The target is a DUF1795 domain-containing protein from unclassified candidate division NC10.

Target sequence: MLLLLGGLASPWSRAETPLETRLLLGGMVEMLVPTAFHPMPEDILKLKYPMERRPTLVLANDAGSVSLALNHTRNPLPSKELTEAHRAFDRMFRNMYPSAHWFRSEVTSLNGRQFILLELRTPALDTEIRNLMLATSVDERLLLITVNMTKELEGEWLEVANRMIRSVVVKP

Starting nanobody (VHH) sequence: EVQLQASGGGLVQAGGSLRLSCAASRSLRSFLSMGWYRQAPGKQRELVASITSFGSTRYPDSVKGRFAISRDNAENTVYLQMNSLKPEDTAVYYCNTITIFDEEFWGQGTQVTVSS

Structure prediction before any mutation:
């Protein structure tokens, strides 16, 4: 039976990856997150982020191959300087990853707030990583939201990642 | 893995000036922010000045108008120009850098002593 479903007018792949609204960072961020995403276990977190400072929150699928990281950093970012920050971040990531493949680099408005959006594929040990990064100012400090996945998972997860980042609302 | 070398401290009379330097072993373009902090005996370490890769600066009221932070990407060095120094500015001064991912690196301190 081939039917027009109510979800077919939507931009997402219907029923393949269930998403739910979550309140993150003590209610600072509201966004769609896959229901299968859970906080990364401490032992895996230590392996993936061996440095003393880690993202404020990391959610991932069971394999850790697709993840969402949120980091409300100590880095100053005045809200009025987002355009200048975009140019600096773009330059910084191009210097860090000179072989990266870039897809987007822009300042865009999502749900009434301006974000820096950087999307690039970067090398890793035995694969490449697709990164969708949002940056904005909250309390005059950088809030960084990153969805990433291994290159092999882009076919399955890139549409979901785009739905996730488009859903971001920063709460007062 | 990142080394920061702070220098330029010393003894100076009230009303005098000093310039502190913080040389990094890695390109300053790797860091989102760079800062100077100070700690007097028995006090908490406090921010004195910070500068971002896009030129935004911050100062607490206690030093605003007297201190100026700057950076030289070609020399991988961050500077703190301290003018109109007061005895209350006596402290060990530390520089730091912070990456966009919130990784923090600290230099060893340099002593600044301001005499009456």
């Amino acid at each position: 039976m081939l039917l027009l479903l109510g979800g077919l007018a939507s931009p997402w792949s219907r029923a393949e990856t269930p998403l739910e609204t979550r309140l993150l960072l003590g209610g600072m961020v509201e966004m769609l997150v896959p229901t299968a995403f859970h906080p990364m276990p401490e032992d895996i977190l230590k392996l993936k982020y061996p440095m003393e400072r880690r993202p404020t929150l990391v959610l991932a699928n069971d394999a850790g191959s697709v993840s969402l990281a949120l980091n409300h950093t100590r880095n100053p970012l005045p809200s009025k300087e987002l355009t200048e920050a975009h140019r600096a971040f773009d330059r910084m990531f191009r210097n860090m990853y000179p072989s990266a493949h870039w897809f987007r680099s822009e300042v865009t408005s999502l749900n009434g707030r301006q974000f820096i959006l950087l999307e690039l594929r970067t090398p890793a040990l035995d694969t490449e990583i697709r990164n969708l990064m949002l940056a904005t100012s909250v309390d005059e400090r950088l809030l960084l939201i990153t969805v990433n996945m291994t290159k092999e998972l882009e076919g399955e997860w890139l549409e979901v990642a785009n739905r996730m980042i488009r859903s971001v609302v920063v709460k007062p | 893995e990142v080394q920061l070398q702070a220098s330029g401290g010393g003894l100076v009379q009230a009303g005098g000036s000093l310039r502190l330097s913080c040389a990094a072993s890695r390109s300053l373009r790797s860091f989102l922010s760079m800062g100077w902090y100070r700690q007097a005996p028995g006090k908490q370490r406090e921010l004195v000045a910070s500068i971002t890769s896009f030129g935004s600066t911050r100062y607490p009221d206690s030093v605003k108008g007297r201190f100026a932070i700057s950076r030289d990407n070609a020399e991988n060095t961050v500077y703190l120009q301290m003018n109109s120094l007061k005895p209350e500015d006596t402290a060990v001064y530390y520089c730091n850098t912070i990456t966009i991912f919130d990784e923090e690196f600290w230099g060893q301190g340099t002593q600044v002593t301001v005499s009456s």

The structures and the direction of every change in binding are computed predictions, untested by experiment.

## Design 1: two CDR3 glutamates

With E103N+E104D (numbered sequentially along the chain), the modelled interaction gets stronger than in the starting nanobody. Binder Asn103 keeps the glutamate's contact with target Met51 and adds a hydrogen bond to the backbone of target Arg53. The shorter Asp104 retains a salt bridge to target Arg74 but gives up the one to Arg53. Elsewhere, binder Asp102 settles against Arg74, and binder Arg29 comes near the like-charged target Arg91. The new hydrogen bond may help, although neither edit is tested alone. Both carry forward in the running best.

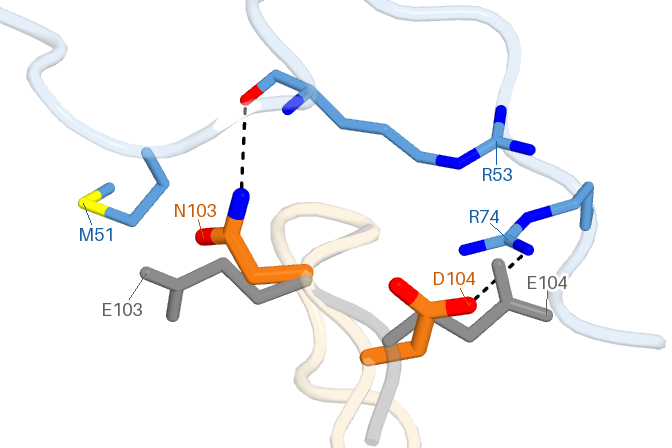
E103N+E104D beside target Met51, Arg53 and Arg74, with old side chains gray, new ones orange and target residues blue. Throughout, dashed lines are the polar contacts of just the one model drawn; only those that persist from model to model count as bonds in the text.

## Design 2: arginine at position 98

Adding I98R strengthens the modelled interaction again. Binder Ile98 only grazes target Arg74 and Asn75, whereas the longer arginine lies against both, and binder Asp102 gains a salt bridge to target Arg53. Placing a positive charge beside Arg74 would ordinarily carry a cost. The added contact seems to outweigh it, perhaps because the binder's Asp102 and Asp104 temper the repulsion. The edit joins the running best.

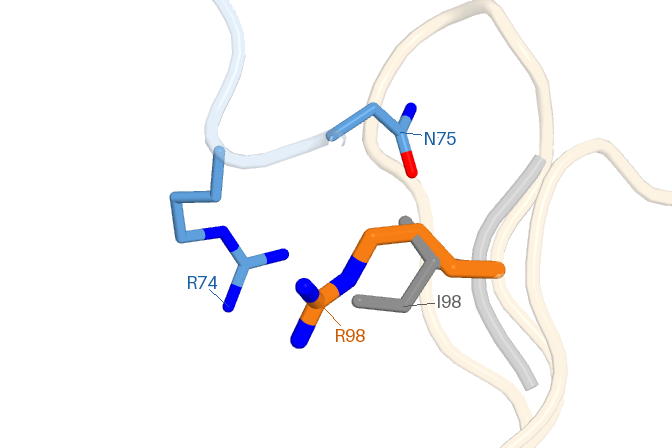
I98R beside target Arg74 and Asn75.

## Design 3: glycine in CDR2

S53G makes the modelled interaction weaker and is dropped. Binder Ser53 lightly brushes target Ala88, Phe89, Arg91 and Met92, while glycine stays within reach of Ala88 alone. A new backbone hydrogen bond from binder Ile100 to target Asn75 does not compensate. The lost contacts are faint, so glycine's extra flexibility may also matter, by loosening the CDR2 loop.

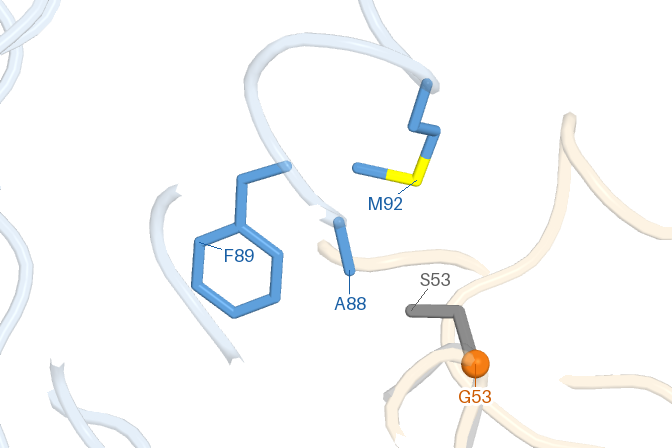
S53G with target Ala88, Phe89 and Met92.

## Design 4: positions 100 and 103

Under I100N+N103V, the modelled interaction gets much weaker. In the running best, binder Ile100 nestles among target Phe89, Met92, Phe93, Leu142 and Leu144, and Asn103 rests on target Met51. The variant cannot be placed reliably on the target, so its contacts are unknown. Burying a polar amide among those hydrophobic side chains is a likely penalty, but the valine's share cannot be separated out. Neither edit is kept.

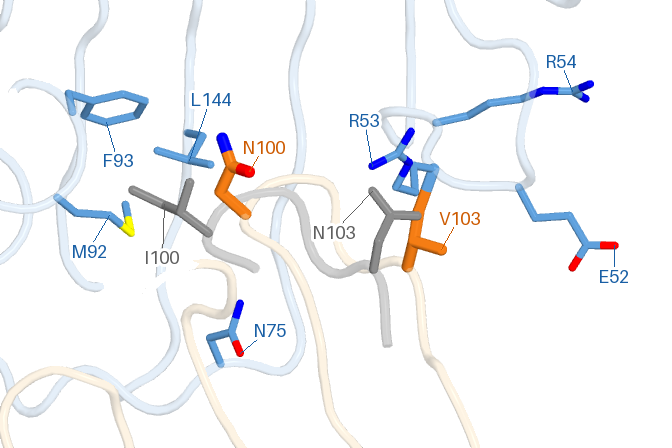
I100N+N103V with target residues including Arg53, Met92, Phe93 and Leu144.

## Design 5: serine at position 104

D104S leaves the modelled interaction essentially unchanged. The salt bridge from binder Asp104 to target Arg74 becomes a hydrogen bond from the serine. A neutral polar partner appears sufficient here, possibly because binder Asp102 already offers Arg74 a negative charge. The running best retains Asp104.

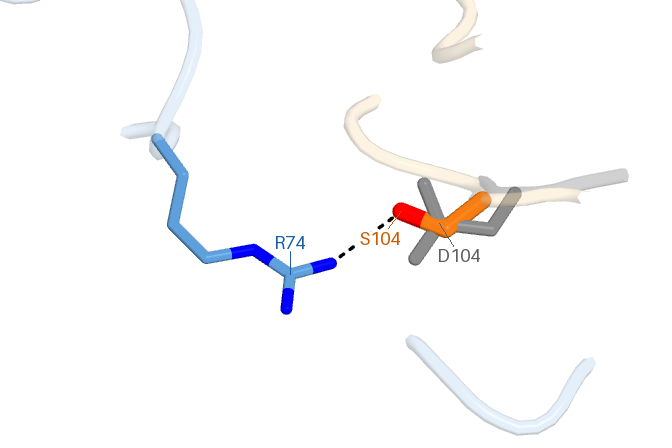
D104S next to target Arg74.

## Design 6: amides at positions 58 and 102

The modelled interaction weakens with R58N+D102Q, and the pair is set aside. Binder Asp102 forms salt bridges with target Arg53 and Arg74. Glutamine still touches target Arg53 and Thr73 and hydrogen-bonds to the Arg74 backbone, but has no charge to sustain either bridge. Meanwhile, binder Asn58 loses the arginine's contact with target Pro76. Binder Thr52 also leaves Pro76, Arg98 eases off Arg74, and Ser33 loses its hydrogen bond to target Asn75. Either edit could account for the decline.

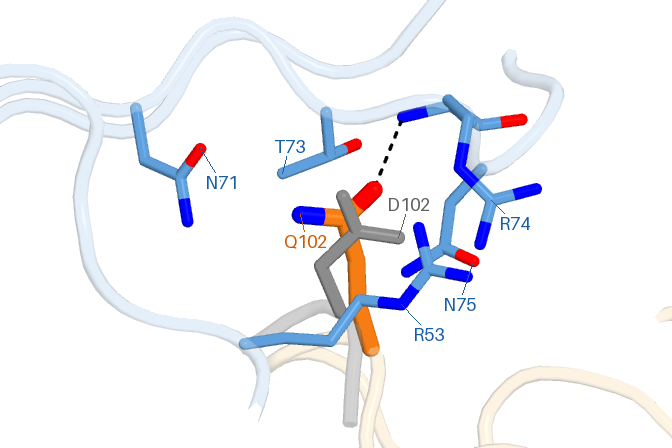
D102Q among target Arg53, Asn71, Thr73, Arg74 and Asn75.

## Design 7: positions 31 and 53

F31D+S53P gives a much weaker modelled interaction and is not carried forward. The contacts explain little: binder position 31 skims target Met92 before and after, and Pro53 keeps only the faint touch on target Ala88. Proline may distort CDR2 by restricting its backbone, or aspartate may be poorly accommodated in CDR1 near a nonpolar surface.

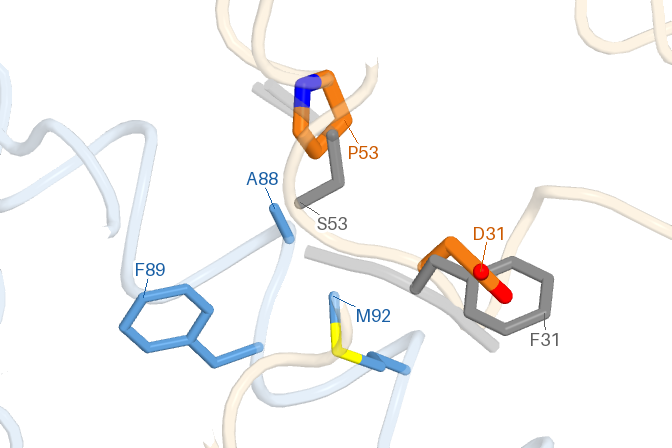
F31D+S53P with target Ala88, Phe89 and Met92.

## Design 8: small residues at 53 and 103

With S53A+N103G, the modelled interaction stays about level, so the running best stands. Binder Ala53 lightly touches target Ala88 and Met92, while Gly103 leaves target Met51 and just reaches Arg53. Binder Leu32 gains contact with Met92, as Phe54 loses target Phe89 and Ile100 loses target Leu144. Unless the edits offset each other, neither the Ser53 hydroxyl nor the Asn103 side chain seems essential.

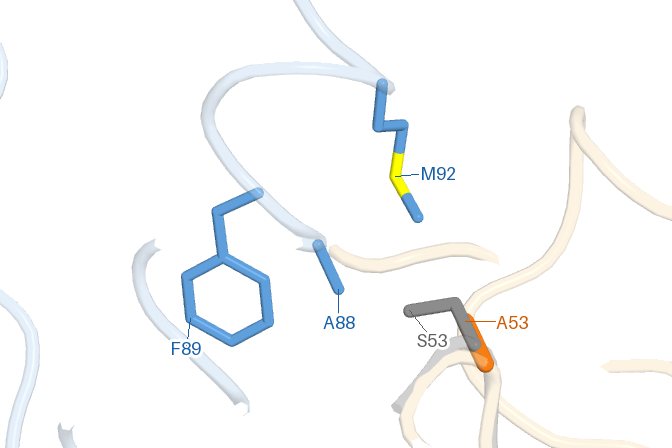
S53A near target Ala88, Phe89 and Met92.

## Design 9: aromatics at 30 and 52

S30Y+T52W weakens the modelled interaction sharply and is discarded. Both binder side chains actually gain contact. Tyr30 lies against target Asn95 and Met96, where serine hardly reaches the surface, and Trp52 extends from target Pro76 to Asn75 and Leu77. However, binder Ser33 loses its hydrogen bond to Asn75, and Phe54 comes away from Leu77. The added bulk may be displacing neighbors that already fit well.

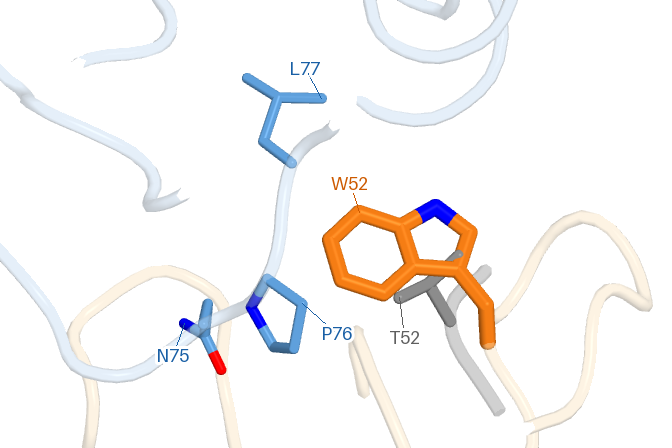
T52W beside target Asn75, Pro76 and Leu77.

## Design 10: charges at 100 and 102

After I100E+D102K, the modelled interaction is much weaker, and no dependable binding arrangement emerges. The original contacts suggest two liabilities. Glutamate brings a charge to the hydrophobic patch occupied by binder Ile100, and lysine reverses the charge that pairs with target Arg53 and Arg74. Either could be enough, and the running best takes neither.

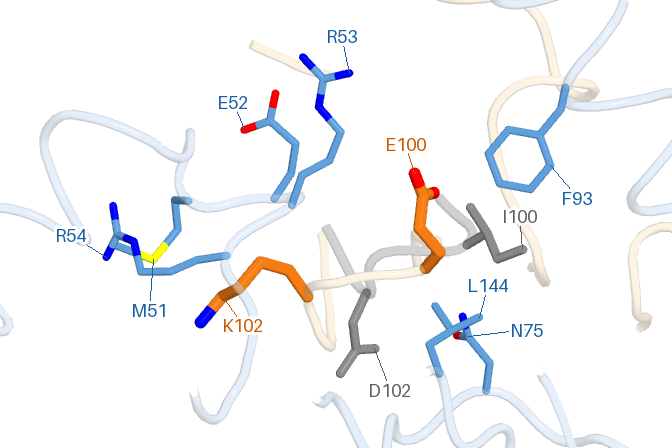
I100E+D102K with target residues including Arg53, Asn75, Phe93 and Leu144.

## Design 11: neutral residues at 100 and 102

I100T+D102L also makes the modelled interaction much weaker and is rejected. The variant's placement is too uncertain to assign contacts. Threonine is branched like isoleucine but smaller and more polar, so it would probably cover the target's hydrophobic patch less well. Leucine resembles aspartate in shape but cannot form salt bridges with the target's arginines. Similar shape alone appears insufficient at one or both positions.

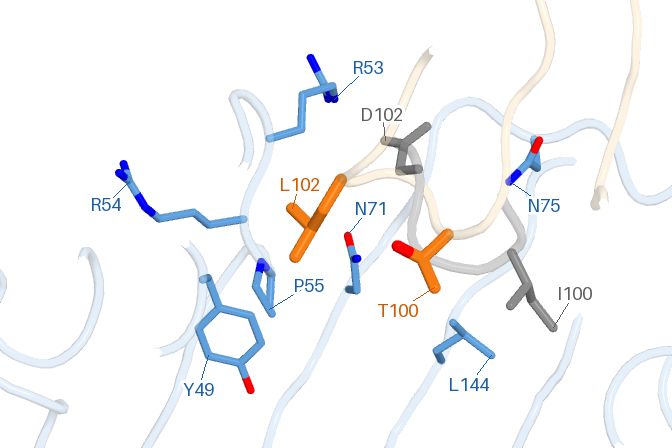
I100T+D102L laid onto the earlier design's pose, with target residues including Arg53, Asn71, Asn75 and Leu144.

## Design 12: positions 53 and 100

The modelled interaction gets far weaker with S53V+I100P, leaving the running best in place. Of the hydrophobic target residues around binder Ile100, proline reaches only Met92. Binder Val53 just brushes target Ala88, and its neighbor Phe54 loses target Phe89. Poor filling of the patch is a plausible cause, consistent with the other replacements of Ile100, though valine may contribute.

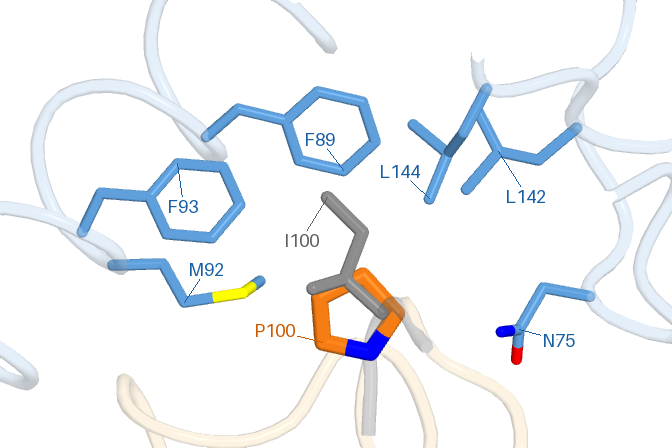
I100P with target Asn75, Phe89, Met92, Phe93, Leu142 and Leu144.

## Design 13: valine at position 31

F31V makes no appreciable difference to the modelled interaction and is not adopted. Either side chain only grazes target Met92. Binder Ser30 and Leu32 gain contact with target Met96 and Met92, respectively, while Ile100 loses target Leu144 and Phe101 loses target Met133. These shifts seem to balance, suggesting that position 31 does not need an aromatic ring.

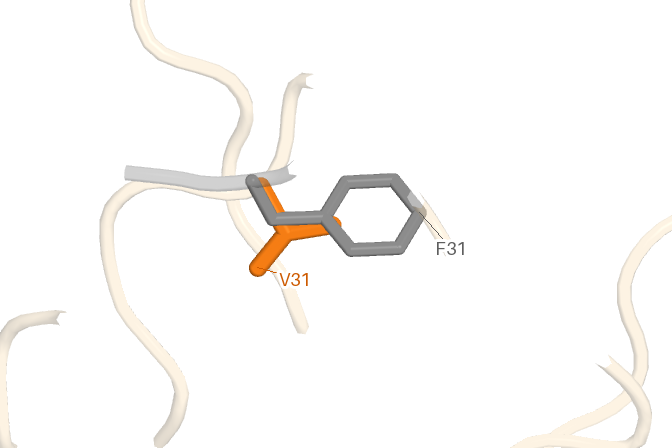
F31V, with no target residue close enough to be drawn.

## Design 14: positions 32 and 98

L32T+R98G yields a much weaker modelled interaction, and both edits are dropped. Binder Thr32 keeps the leucine's contact with target Phe89, adds Met92, and hydrogen-bonds to Asn75 instead of resting against it. Gly98 loses target Arg74 and scarcely reaches Asn75. Further along CDR3, Ile100 and Phe101 lose target Leu144 and Met133, respectively. Removal of the arginine is the likelier cause, given its benefit in design 2, but this pair does not isolate it.

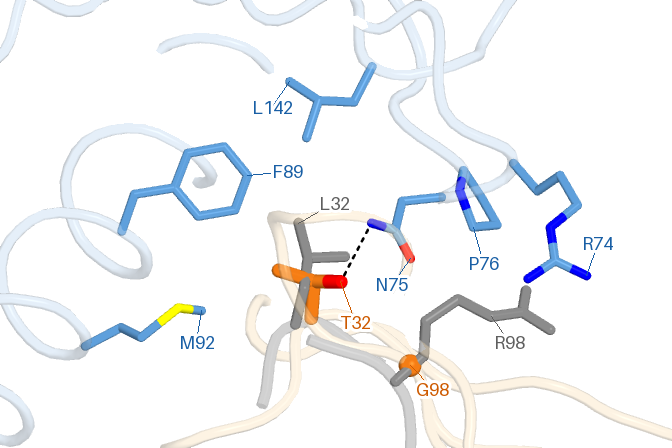
L32T+R98G with target residues including Arg74, Asn75, Phe89 and Met92.

## Design 15: positions 33 and 54

With S33T+F54W, the modelled interaction gets stronger, and both edits enter the running best. Binder Thr33 preserves the hydrogen bond to target Asn75 and, with an extra methyl group, meets target Pro76 as binder Thr52 leaves it. Trp54 keeps the phenylalanine's contacts with target Leu77, Glu84, Ala85, Ala88 and Phe89, gives up Pro78, and hydrogen-bonds to Glu81, as its indole NH allows. Each edit retains the old side chain's main role while adding another, so either or both may supply the gain.

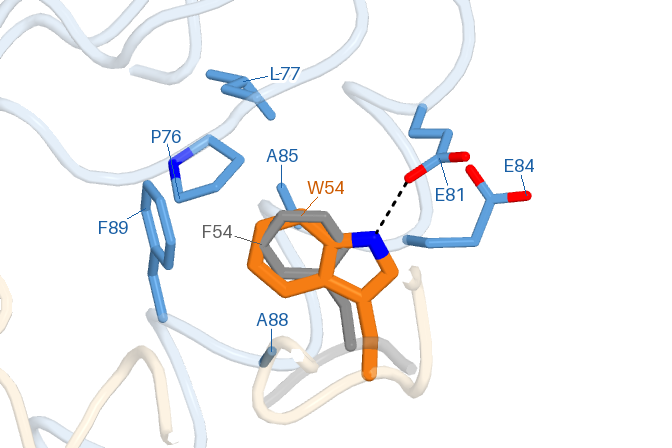
F54W among target residues including Leu77, Glu81, Ala85, Ala88 and Phe89.

## Design 16: aromatics at 56 and 98

Against the new running best, S56Y+R98W greatly weakens the modelled interaction and is not retained. Binder Tyr56 spreads over target Pro76, Pro78 and Glu81 but forfeits the serine's hydrogen bond to Glu81. Trp98 hydrogen-bonds to target Asn75, yet lacks the arginine's close fit against Arg74 and Asn75. The contacts gained apparently do not repay those lost, although the cost cannot be assigned to one edit.

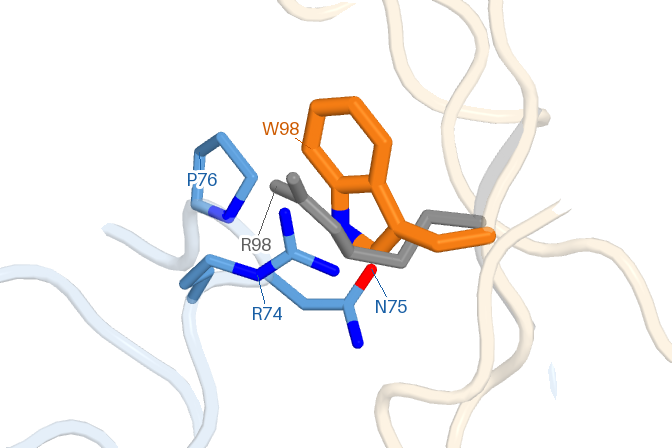
R98W beside target Arg74, Asn75 and Pro76.

## Design 17: asparagines at 30 and 99

The modelled interaction holds roughly steady with S30N+T99N, so the running best is unchanged. Binder Asn30 makes firmer contact with target Met96 than serine does. Position 99 hydrogen-bonds to target Asn75 through its backbone, which probably explains why that bond survives the change of side chain. Elsewhere, binder Phe101 loses target Leu144, and Asp102 sits less closely against target Arg53.

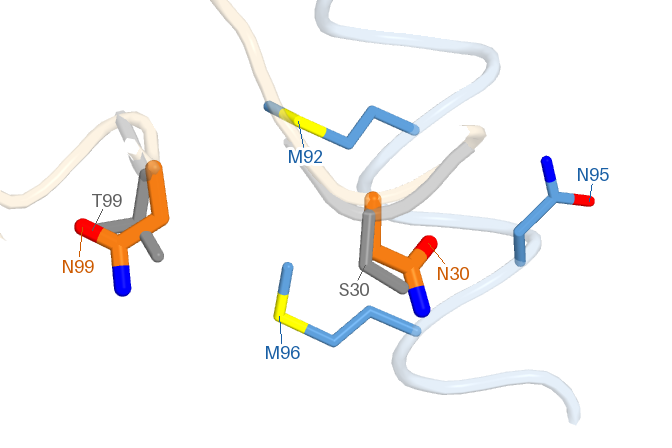
S30N+T99N with target Met92, Asn95 and Met96.

## What the target wants

The best design overall combines S33T+F54W+I98R+E103N+E104D. Its modelled interaction is much stronger than the starting nanobody's, and its interface is predicted with confidence.

Final sequence: EVQLQASGGGLVQAGGSLRLSCAASRSLRSFLTMGWYRQAPGKQRELVASITSWGSTRYPDSVKGRFAISRDNAENTVYLQMNSLKPEDTAVYYCNTRTIFDNDFWGQGTQVTVSS

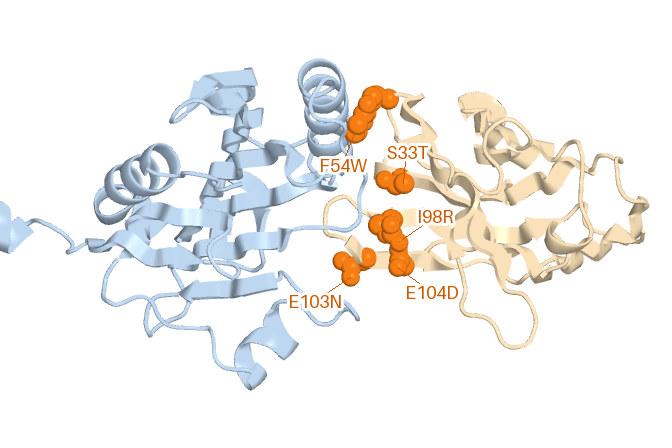
The whole final complex, with the target pale blue, the binder pale orange and side chains that differ from the start as orange spheres.

The predictions favor a CDR3 with a hydrophobic tip followed by an acid. Binder Ile100 and Phe101 cover the patch around target Phe93 and Leu144, and Asp102 pairs with target Arg74. Every design that replaces Ile100 or Asp102 fares worse, though always with a second edit present. Arginine is the preferred residue among those tried at 98, lying along target Arg74 and Asn75. Binder positions 99, 103 and 104 appear more permissive.

In the other loops, the predictions favor a small hydroxyl residue at binder position 33 for target Asn75, and an aromatic at 54 against the target helix bearing Ala85 and Ala88. Binder Trp54 and Ser56 both offer hydrogen bonds to target Glu81, while Leu32 and Arg58 rest against target Phe89 and Pro76, respectively. Serine or alanine suits position 53.

The predictions disfavor glycine at binder position 53 and, on the evidence of paired edits, polar residues or proline at 100, loss of the negative charge at 102, and bulky additions that gain surface at the expense of existing hydrogen bonds.